# Substitutions at the interface between an antibody Fv and a DUF3572 protein

The target, a DUF3572 family protein from Sphingomonadales, or possibly one domain of it: MTIPIRESSGPEAKTVALMALSWVLQDEDRAQRLLSLTGLEPDHLRHALGDPAVLASILDFLANHERDLLSASEALDLSPDIIVAARNRLAPPPDEM

The starting antibody Fv: VH: QVQLQESGPGLVKPSETLSLTCTVSGFSVTNHLWHWVRQAPGKGLEWLGVIGAFGFTNYNTPFTSRLTISVDTSKNQFSLKLSSVTAADTAVYYCARQRGTYFDHWGQGTLVTVSS VL: EIVLTQSPDFQSVTPKEKVTITCRASQSVEKFLHWYQQKPDQSPKLLINHASTLASGIPSRFSGSGSGTDFTLTINSLEAEDAATYYCQQGLSLPVTFGQGTKLEIK

Co-folded model of the target and the binder:
């Protein structure tokens, strides 16, 4: 018996992450929190944005802060579920059961 | 209040490089995803590519060898260069801003003619 | 690449009539299907996003429906100013793709 695979939903996860990053950078306090929490340097982000783990950490920043997630969802015109799904596609949660 | 304006030469010779600039007003060019879309006379819309934060780009497959999109944050502009043009590259070129997965603002478009 | 096929390519229409334009995707685009109006010598203008959400300032005679692969744009009572070419666009995956367009003219 095969385990059902949840159907992927929403736009390409890399695109969602880049939209999220653009939104985060619009506010100085959000941008500083993102950079502090991720350890990313602005000058080297171009090559870092090719790494799925880096893209996932940007979406994690939103997914772990409900107020920011809801604000990003409204600004980006993407549901919170789509944003979380993109994060999960880039870095699936570990299977620890 | 957001305005996008394409500028550049309207006539380009075959085999040369088509070069256009989109000047953005009302928003920082670093805060959105910006696109180029073209339309040959009497034809439909054709997506060329996107540029985003820190210069991330993605190009439509037919153009990957000829197209460069870049950003100049000091001038609040992003630009398109298309090398080795032919008559098939004659089109109206639009810059556009992405919101969600759709384009909420478009420039007026600029006609570029490729001719001897 | 997701191909969008519009129908019809062209339609000549009498004012006040109902107009229906379809867009069919080669694979599911979920609800990430958007509609634009382009009048002669103008840039495209957003009409509808996410299949059915009317963009700001767009008259209520425009409506959209559909999900997955089959989508419809409806103009409930055509006005003369609605003479234009209409495009669908999918935003689910790169590359971004458009339908080939549907041109509406007034009889």
């Amino acid at each position: 018996m095969t385990i059902p695979i949840r159907e992927s939903s929403g736009p390409e996860a890399k695109t969602v992450a880049l939209m999220a990053l653009s939104w985060v950078l619009q506010d100085e306090d959000r941008a500083q929190r993102l950079l502090s929490l991720t350890g990313l340097e602005p000058d080297h982000l171009r090559h870092a944005l090719g790494d799925p783990a880096v893209l996932a950490s940007i979406l994690d920043f939103l997914a772990n802060h409900e107020r920011d997630l809801l604000s990003a969802s409204e600004a980006l015109d993407l549901s919170p579920d789509i944003i979380v799904a993109a994060r999960n596609r880039l870095a699936p949660p570990p299977d620890e059961m | 209040q957001v305005q996008l304006q394409e500028s550049g030469p309207g006539l380009v010779k075959p085999s040369e490089t088509l070069s256009l600039t989109c000047t953005v007003s009302g928003f920082s060019v670093t805060n959105h995803l910006w696109h180029w879309v073209r339309q040959a006379p009497g034809k439909g819309l054709e997506w060329l590519g996107v540029i985003g934060a820190f210069g991330f780009t993605n190009y439509n497959t037919p153009f990957t060898s000829r197209l460069t999109i870049s950003v100049d944050t000091s001038k609040n502009q992003f630009s398109l260069k298309l090398s080795s043009v032919t008559a098939a590259d004659t089109a109206v070129y639009y810059c556009a801003r992405q919101r969600g997965t759709y384009f909420d603002h478009w420039g007026q478009g600029t006609l570029v003619t490729v001719s001897s | 690449e997701i191909v969008l096929t519009q129908s019809p390519d062209f339609q000549s229409v009498t004012p006040k009539e109902k107009v229906t334009i379809t867009c069919r995707a080669s694979q599911s685009v979920e609800k990430f299907l958007h509609w634009y109006q382009q009048k002669p010598d103008q840039s495209p203008k957003l009409l509808i996003n996410h299949a059915s959400t009317l963009a700001s300032g767009i008259p209520s005679r425009f409506s959209g429906s559909g999900s997955g692969t089959d989508f419809t744009l409806t103009i409930n009572s055509l006005e003369a100013e609605d003479a234009a070419t209409y495009y669908c666009q999918q935003g689910l995956s790169l590359p971004v793709t458009f339908g080939q367009g549907t041109k509406l003219e007034i009889k």

Binder residues carry the prefix H: or L: for the heavy or light chain, and target residues carry none. Numbering runs sequentially along each chain.

The site was mostly helical, with loops at its margins. CDR-H1 lay against M19 and Q26, while CDR-H2 covered a largely hydrophobic patch that included L18, L21, L25, L45 and L49. CDR-H3 reached the end of a helix, from E74 to D77, and the light chain met the N-terminal loop around G10, P11 and E12. The complexes described here were modelled, and every outcome is a prediction drawn from them, not a measurement.

## CDR-H3 and the helix end

The first variant, H:G100F, ranked far lower than the starting design. The glycine had made a main-chain hydrogen bond with the backbone of L76, and with phenylalanine there the binder could not be placed reliably. Such a close approach of two backbones probably left no room for a ring, or depended on a loop conformation that comes easily only to glycine.

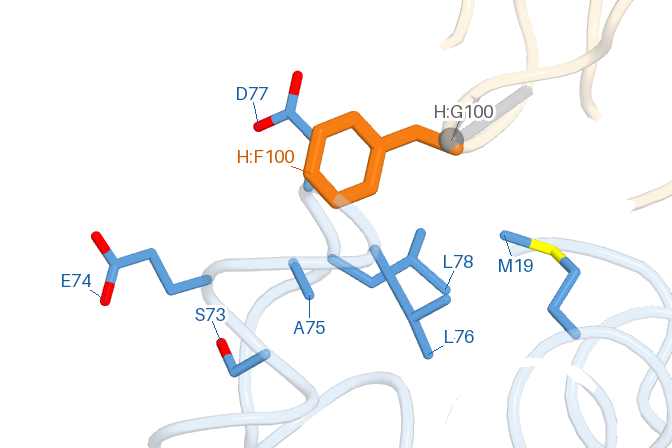
H:G100F laid onto the earlier design's pose, with the old residue in gray, the new side chain in orange, and target residues including M19, E74, L76 and D77 in blue. Each close-up shows one of several predicted models, with close polar atoms joined by dashes; the discussion ignores those that don't recur across predictions.

With H:R99N and L:L92R together, predicted binding was weaker, and the starting design was kept. H:R99 had hydrogen-bonded to the backbone of E74, while L:L92 had rested on G10 and bonded through its main chain to E12. The variant gave no dependable model of the complex. Asparagine may have been too short to reach E74, or arginine poorly suited to the surface at G10, but the two effects could not be separated.

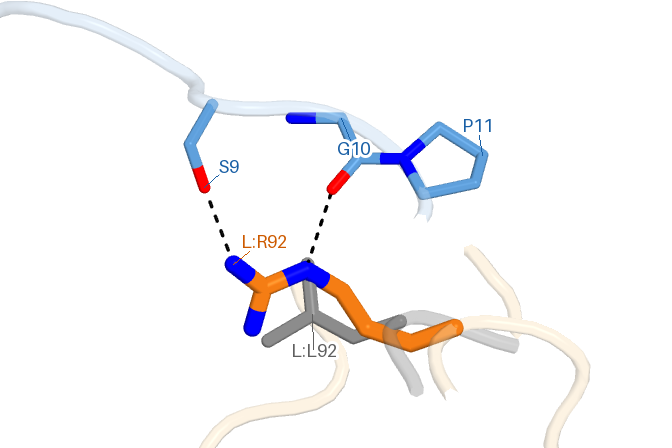
L:L92R beside target residues S9, G10 and P11.

## The leucine patch and its flanks

H:T30Y improved predicted binding and became the best design so far. The threonine had only grazed S22, and the tyrosine did little more at L25 and Q26. The clearer changes were next door: H:N31 shifted its packing from Q26 to L25, and H:H32 came to lie against Q26 and hydrogen-bond to it. H:F54 meanwhile lost contact with P42. The benefit was therefore probably indirect, coming from the way CDR-H1 sat on the helix.

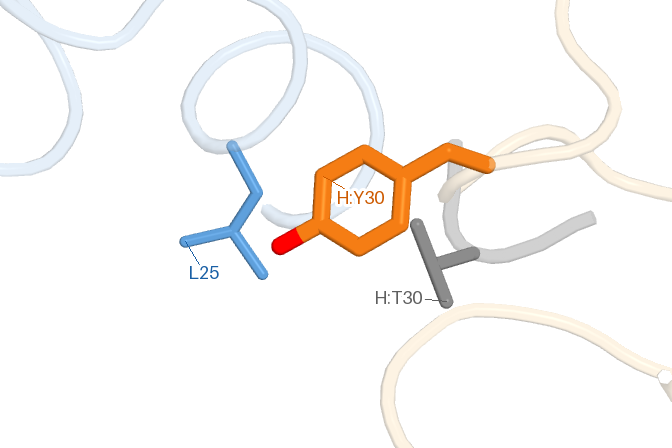
H:T30Y next to target residue L25.

Adding H:F54W and L:E30L made the modelled interaction weaker, and neither was kept. H:F54 had nestled among L21, L25, L45, R46 and L49. Tryptophan retained L21 and L49 and made a backbone hydrogen bond to R46, but its other packing moved to L18 and S22. On the light chain, leucine touched S9 but could not replace the glutamate's hydrogen bonds to the backbone of S9 and G10. Either the displaced ring or the lost polar contacts could have been responsible.

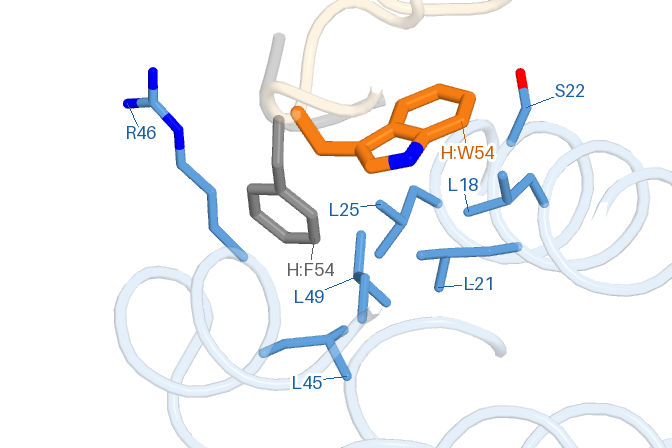
H:F54W among target residues L18, L21, S22, L25, L45, R46 and L49.

The pair H:L33Y and L:L92M was far inferior by the score. The leucines had packed against M19 and G10, respectively, and their replacements left the binding geometry too uncertain to interpret. Methionine is a fairly conservative substitute, so crowding of M19 by the larger tyrosine seemed the likelier problem, though neither substitution was tested alone.

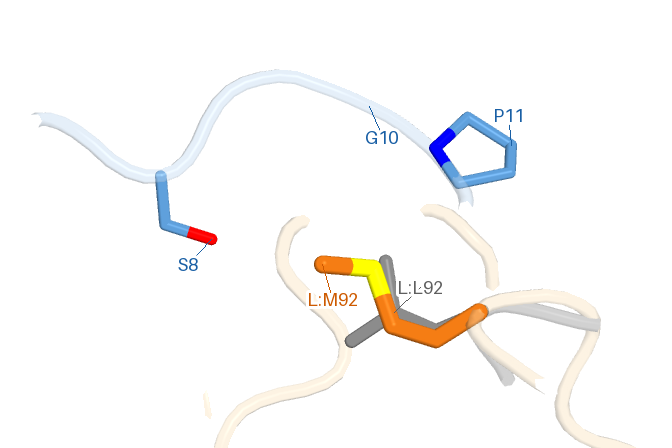
L:L92M with target residues S8, G10 and P11.

## CDR-L3 and the helix from K14 to Q26

A variant combining H:Y30T with L:L94T ranked higher, and both substitutions were carried forward. L:L94 had merely brushed E12 and T15, whereas L:T94 packed against E12 and hydrogen-bonded to it through both backbone and side chain. A small hydroxyl-bearing residue is a more natural neighbour for glutamate than leucine is. H:R99 also gained a hydrogen bond to the backbone of A75.

The restored H:T30 lay only lightly against S22 and L25, while H:H32 gave up its hold on Q26 and H:N31 returned there from L25. This design differed from the start only by L:L94T, so its advantage over the start belonged to that substitution. Whether reverting the tyrosine helped in itself remained unknown.

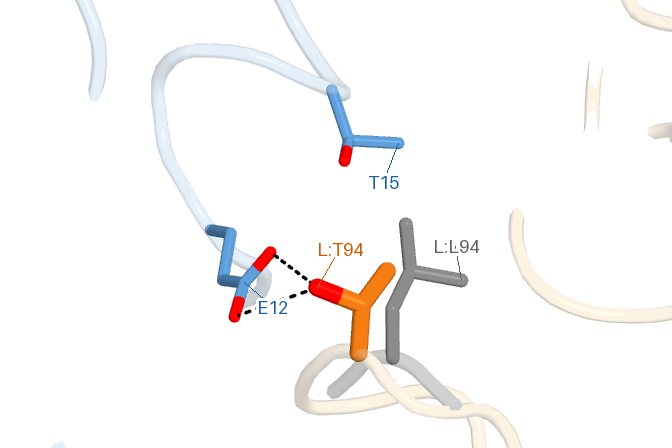
L:L94T beside target residues E12 and T15.

Predicted binding was reduced by H:H32Q, so the histidine stayed. Both side chains made only glancing contact with S22 and Q26, and the neighbouring H:N31 moved its packing from Q26 to L25. That same shift had accompanied an improvement with H:T30Y, so the contacts did not explain the loss.

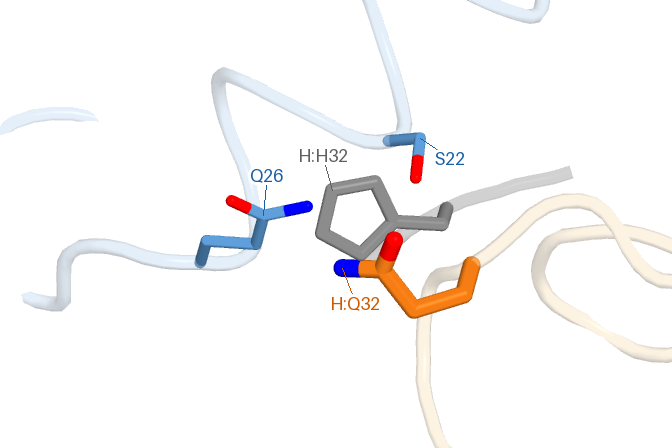
H:H32Q near target residues S22 and Q26.

With H:A53I and L:V96L, the modelled interaction got stronger, and this became the best design so far. H:A53 had touched L21, and isoleucine extended that contact to S22, although H:F54 lost its packing on L21 and L25. Neither L:V96 nor L:L96 made persistent contact with the target. Fuller coverage of the helix by a branched hydrophobic side chain was a plausible explanation, but the light-chain leucine could also have contributed through packing within the Fv.

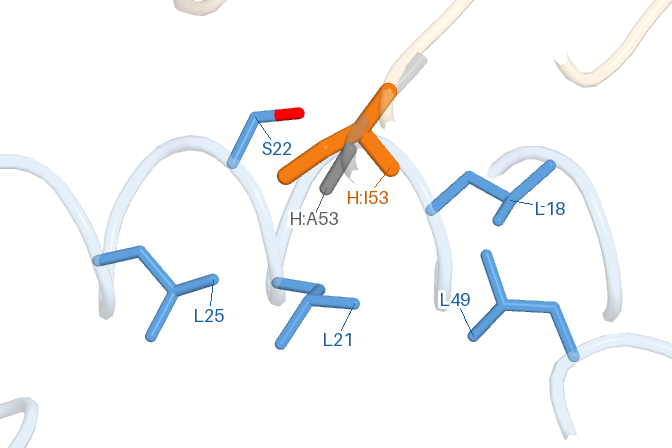
H:A53I with target residues L18, L21, S22, L25 and L49.

## Around D77 and the N-terminal loop

H:F54I with H:R99H gave much weaker predicted binding and was dropped. Isoleucine still reached L45, R46 and L49 and made a backbone hydrogen bond to R46, while H:I53 picked up L25. Histidine bonded to the backbone of A75 but lost the arginine's bond to E74 and its packing against D77. Packing also disappeared between H:Y102 and D77, and between L:T94 and E12. These changes suggested a loosened CDR-H3, without ruling out a cost from removing the aromatic ring.

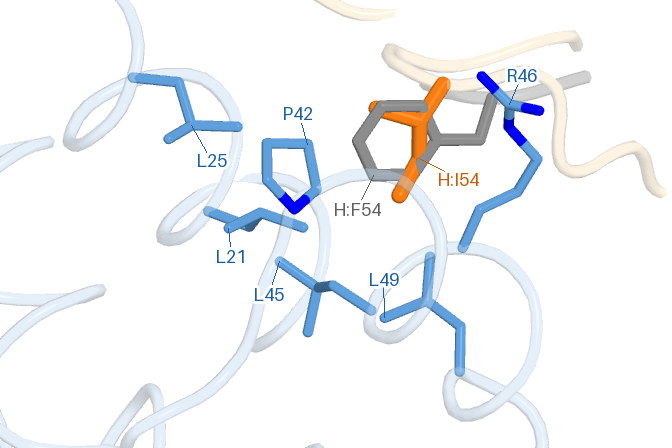
H:F54I among target residues L21, L25, P42, L45, R46 and L49.

The framework substitution L:N49F ranked lower. Asparagine and phenylalanine each lay at the very edge of contact with D77, and H:F54 regained its packing on L25, so no lost contact accounted for the result. A nonpolar ring may simply have been a poorer neighbour for the aspartate.

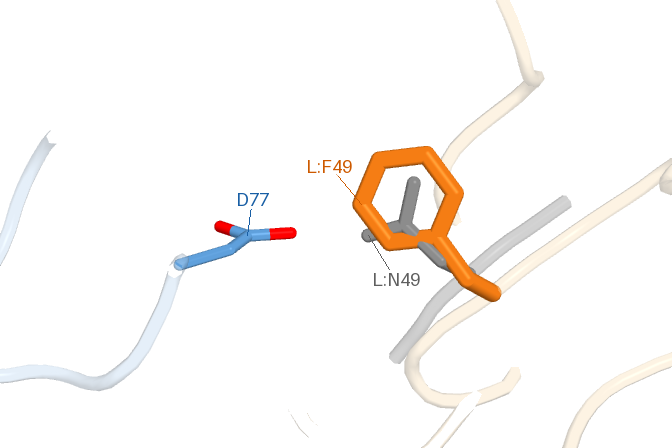
L:N49F near target residue D77.

Introducing L:E30F and L:G91W greatly reduced predicted binding, and both were discarded. Phenylalanine lay against S8 and S9 but gave up the glutamate's hydrogen bond to the backbone of G10. Tryptophan reached T15, where the glycine had only skimmed P11.

Elsewhere, H:N31 bonded to the backbone of L25, H:I53 touched L25 and L:L92 touched P11, while packing was lost between H:N31 and Q26 and between L:T94 and E12. The new contacts apparently did not make up for disturbing the light chain's polar fit to the loop.

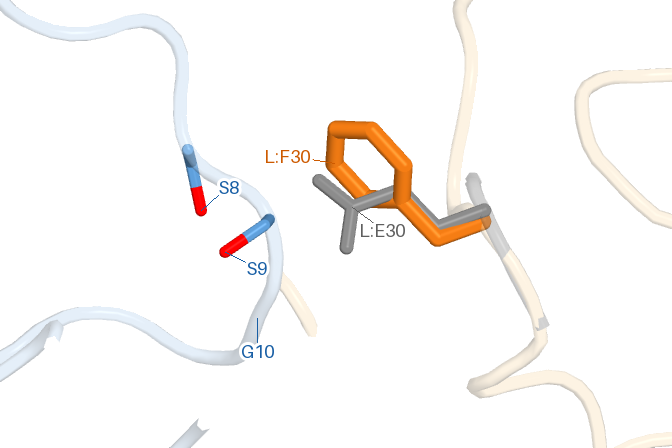
L:E30F beside target residues S8, S9 and G10.

## Q26 and the rim of the leucine patch

The variant carrying H:N31S and H:F56Y was superior by the score and became the best design so far. Serine kept the packing against Q26 but not the asparagine's backbone hydrogen bond. Instead, the adjacent H:T30 now bonded to Q26 through both its backbone and its hydroxyl. H:Y56 lay against K14 and L18 just as the phenylalanine had.

The smaller serine may have let CDR-H1 settle around Q26, and tyrosine may have suited a rim that was part leucine and part lysine. Since they arrived together, neither could take the credit alone.

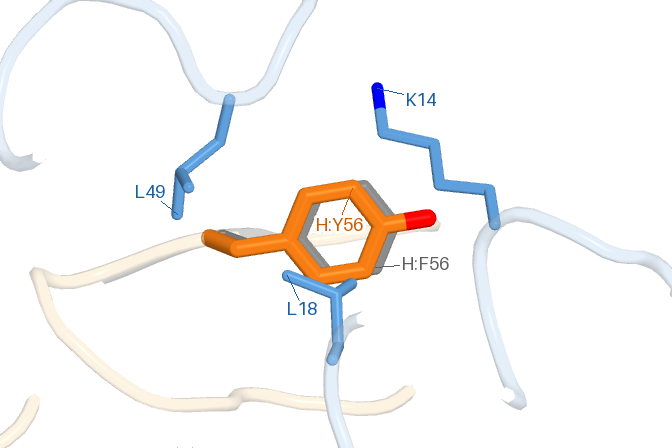
H:F56Y with target residues K14, L18 and L49.

## The CDR3 loops and their neighbours

When H:R99Y was combined with H:G100K, the design ranked far lower. The arginine had been bonding to the backbone of E74 and A75 and lying against D77, while the glycine paired with the main chain of L76. No trustworthy arrangement emerged for the variant. The C-terminal end of a helix exposes carbonyl oxygens that suit arginine well, and a lysine one position along presumably could not reproduce that geometry.

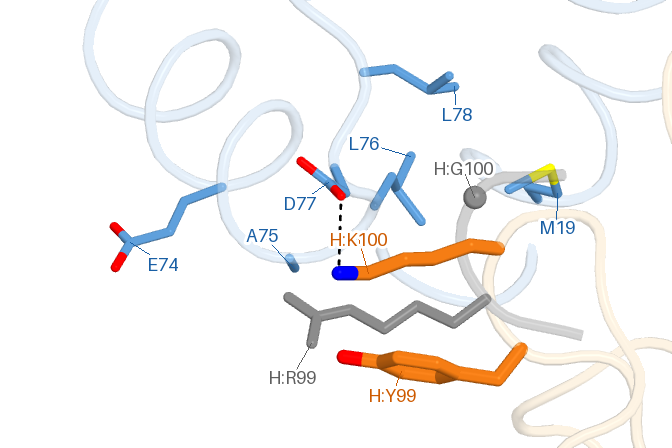
H:G100K and H:R99Y with target residues M19 and E74 through L78.

Predicted binding was also much weaker with H:F54Y and H:Y102F, which added one hydroxyl and removed another. H:F54 had sat against L25, L45, R46 and L49, and H:Y102 had both packed against D77 and hydrogen-bonded to it. The new complex was too uncertain to yield contacts. Chemically, either change could have hurt, since one brought a polar group to the leucines and the other took a donor away from a carboxylate.

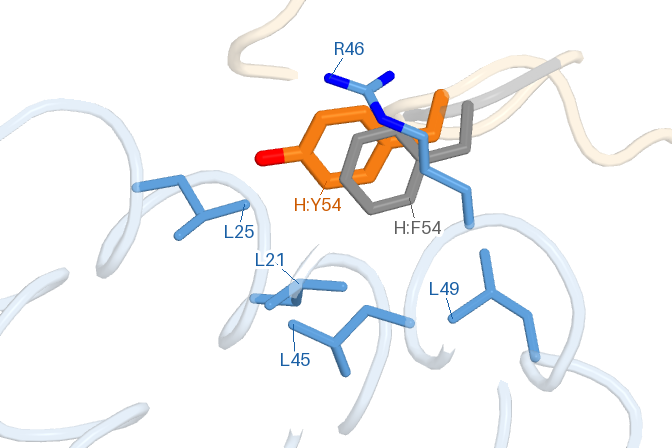
H:F54Y laid onto the earlier design's pose, among target residues L21, L25, L45, R46 and L49.

Paired with L:N49H, H:R99Y again proved far inferior by the score. The binder shifted on the target, and neither new side chain found a steady partner. The arginine's contacts with E74, A75 and D77 disappeared, as did the faint touch of L:N49 on D77. H:Y102 stopped packing against D77, and even H:T30 lost its hydrogen bonds to Q26. Every variant replacing H:R99 had ranked lower, which suggested an anchoring role, although each also carried a second substitution.

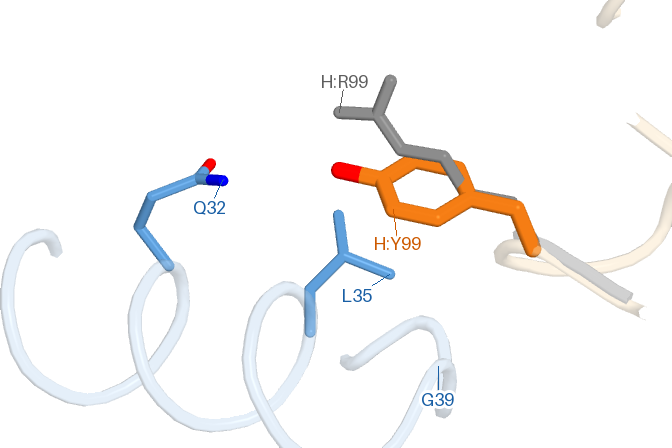
H:R99Y with the old binder laid onto the new pose, near target residues Q32, L35 and G39.

L:L92F left predicted binding essentially unchanged, and the leucine was retained. Phenylalanine preserved both the packing on G10 and the main-chain hydrogen bond with E12, and it added contact with P11. The position evidently had room for a larger hydrophobic side chain, but the extra contact brought no clear benefit.

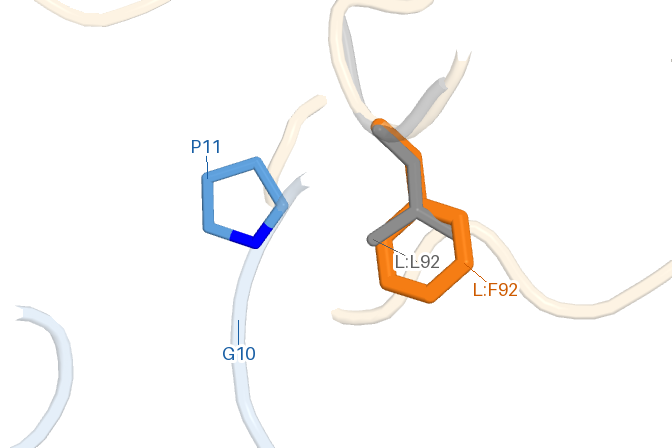
L:L92F beside target residues G10 and P11.

## The whole interface

The best design overall carried H:N31S, H:A53I, H:F56Y, L:L94T and L:V96L. It ranked far higher than the start, and its interface was modelled with confidence.

Its sequence: VH: QVQLQESGPGLVKPSETLSLTCTVSGFSVTSHLWHWVRQAPGKGLEWLGVIGIFGYTNYNTPFTSRLTISVDTSKNQFSLKLSSVTAADTAVYYCARQRGTYFDHWGQGTLVTVSS VL: EIVLTQSPDFQSVTPKEKVTITCRASQSVEKFLHWYQQKPDQSPKLLINHASTLASGIPSRFSGSGSGTDFTLTINSLEAEDAATYYCQQGLSTPLTFGQGTKLEIK

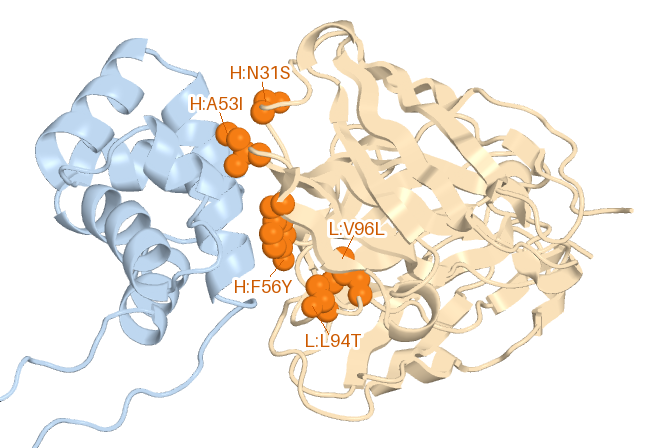
The whole final complex, with the target in pale blue, the binder in pale orange and the side chains that differ from the start as orange spheres.

The predictions favored hydrophobic coverage of the leucine patch and the helix beside it. That meant a branched aliphatic residue at H:I53 against L21 and L25, a plain phenyl ring at H:F54 among L25, L45, R46 and L49, an aromatic residue at H:Y56 over K14 and L18, and a leucine at H:L33 against M19.

Around that centre they favored hydrogen bonds. At the helix end, these came from the long side chain of H:R99, the unencumbered backbone of H:G100 and the hydroxyl of H:Y102. Small polar residues suited Q26 and E12, with H:T30 and H:S31 at the former and L:T94 at the latter. Along the N-terminal loop, L:E30 bonded to the backbone while L:F32 and L:L92 supplied packing.

The clearest thing to avoid was bulk at H:G100, and the single substitutions H:H32Q and L:N49F were also unfavorable. On the less direct evidence of paired substitutions, the predictions argued against replacing H:R99 or H:F54, making L:E30 hydrophobic, or putting large rings at H:L33 or L:G91.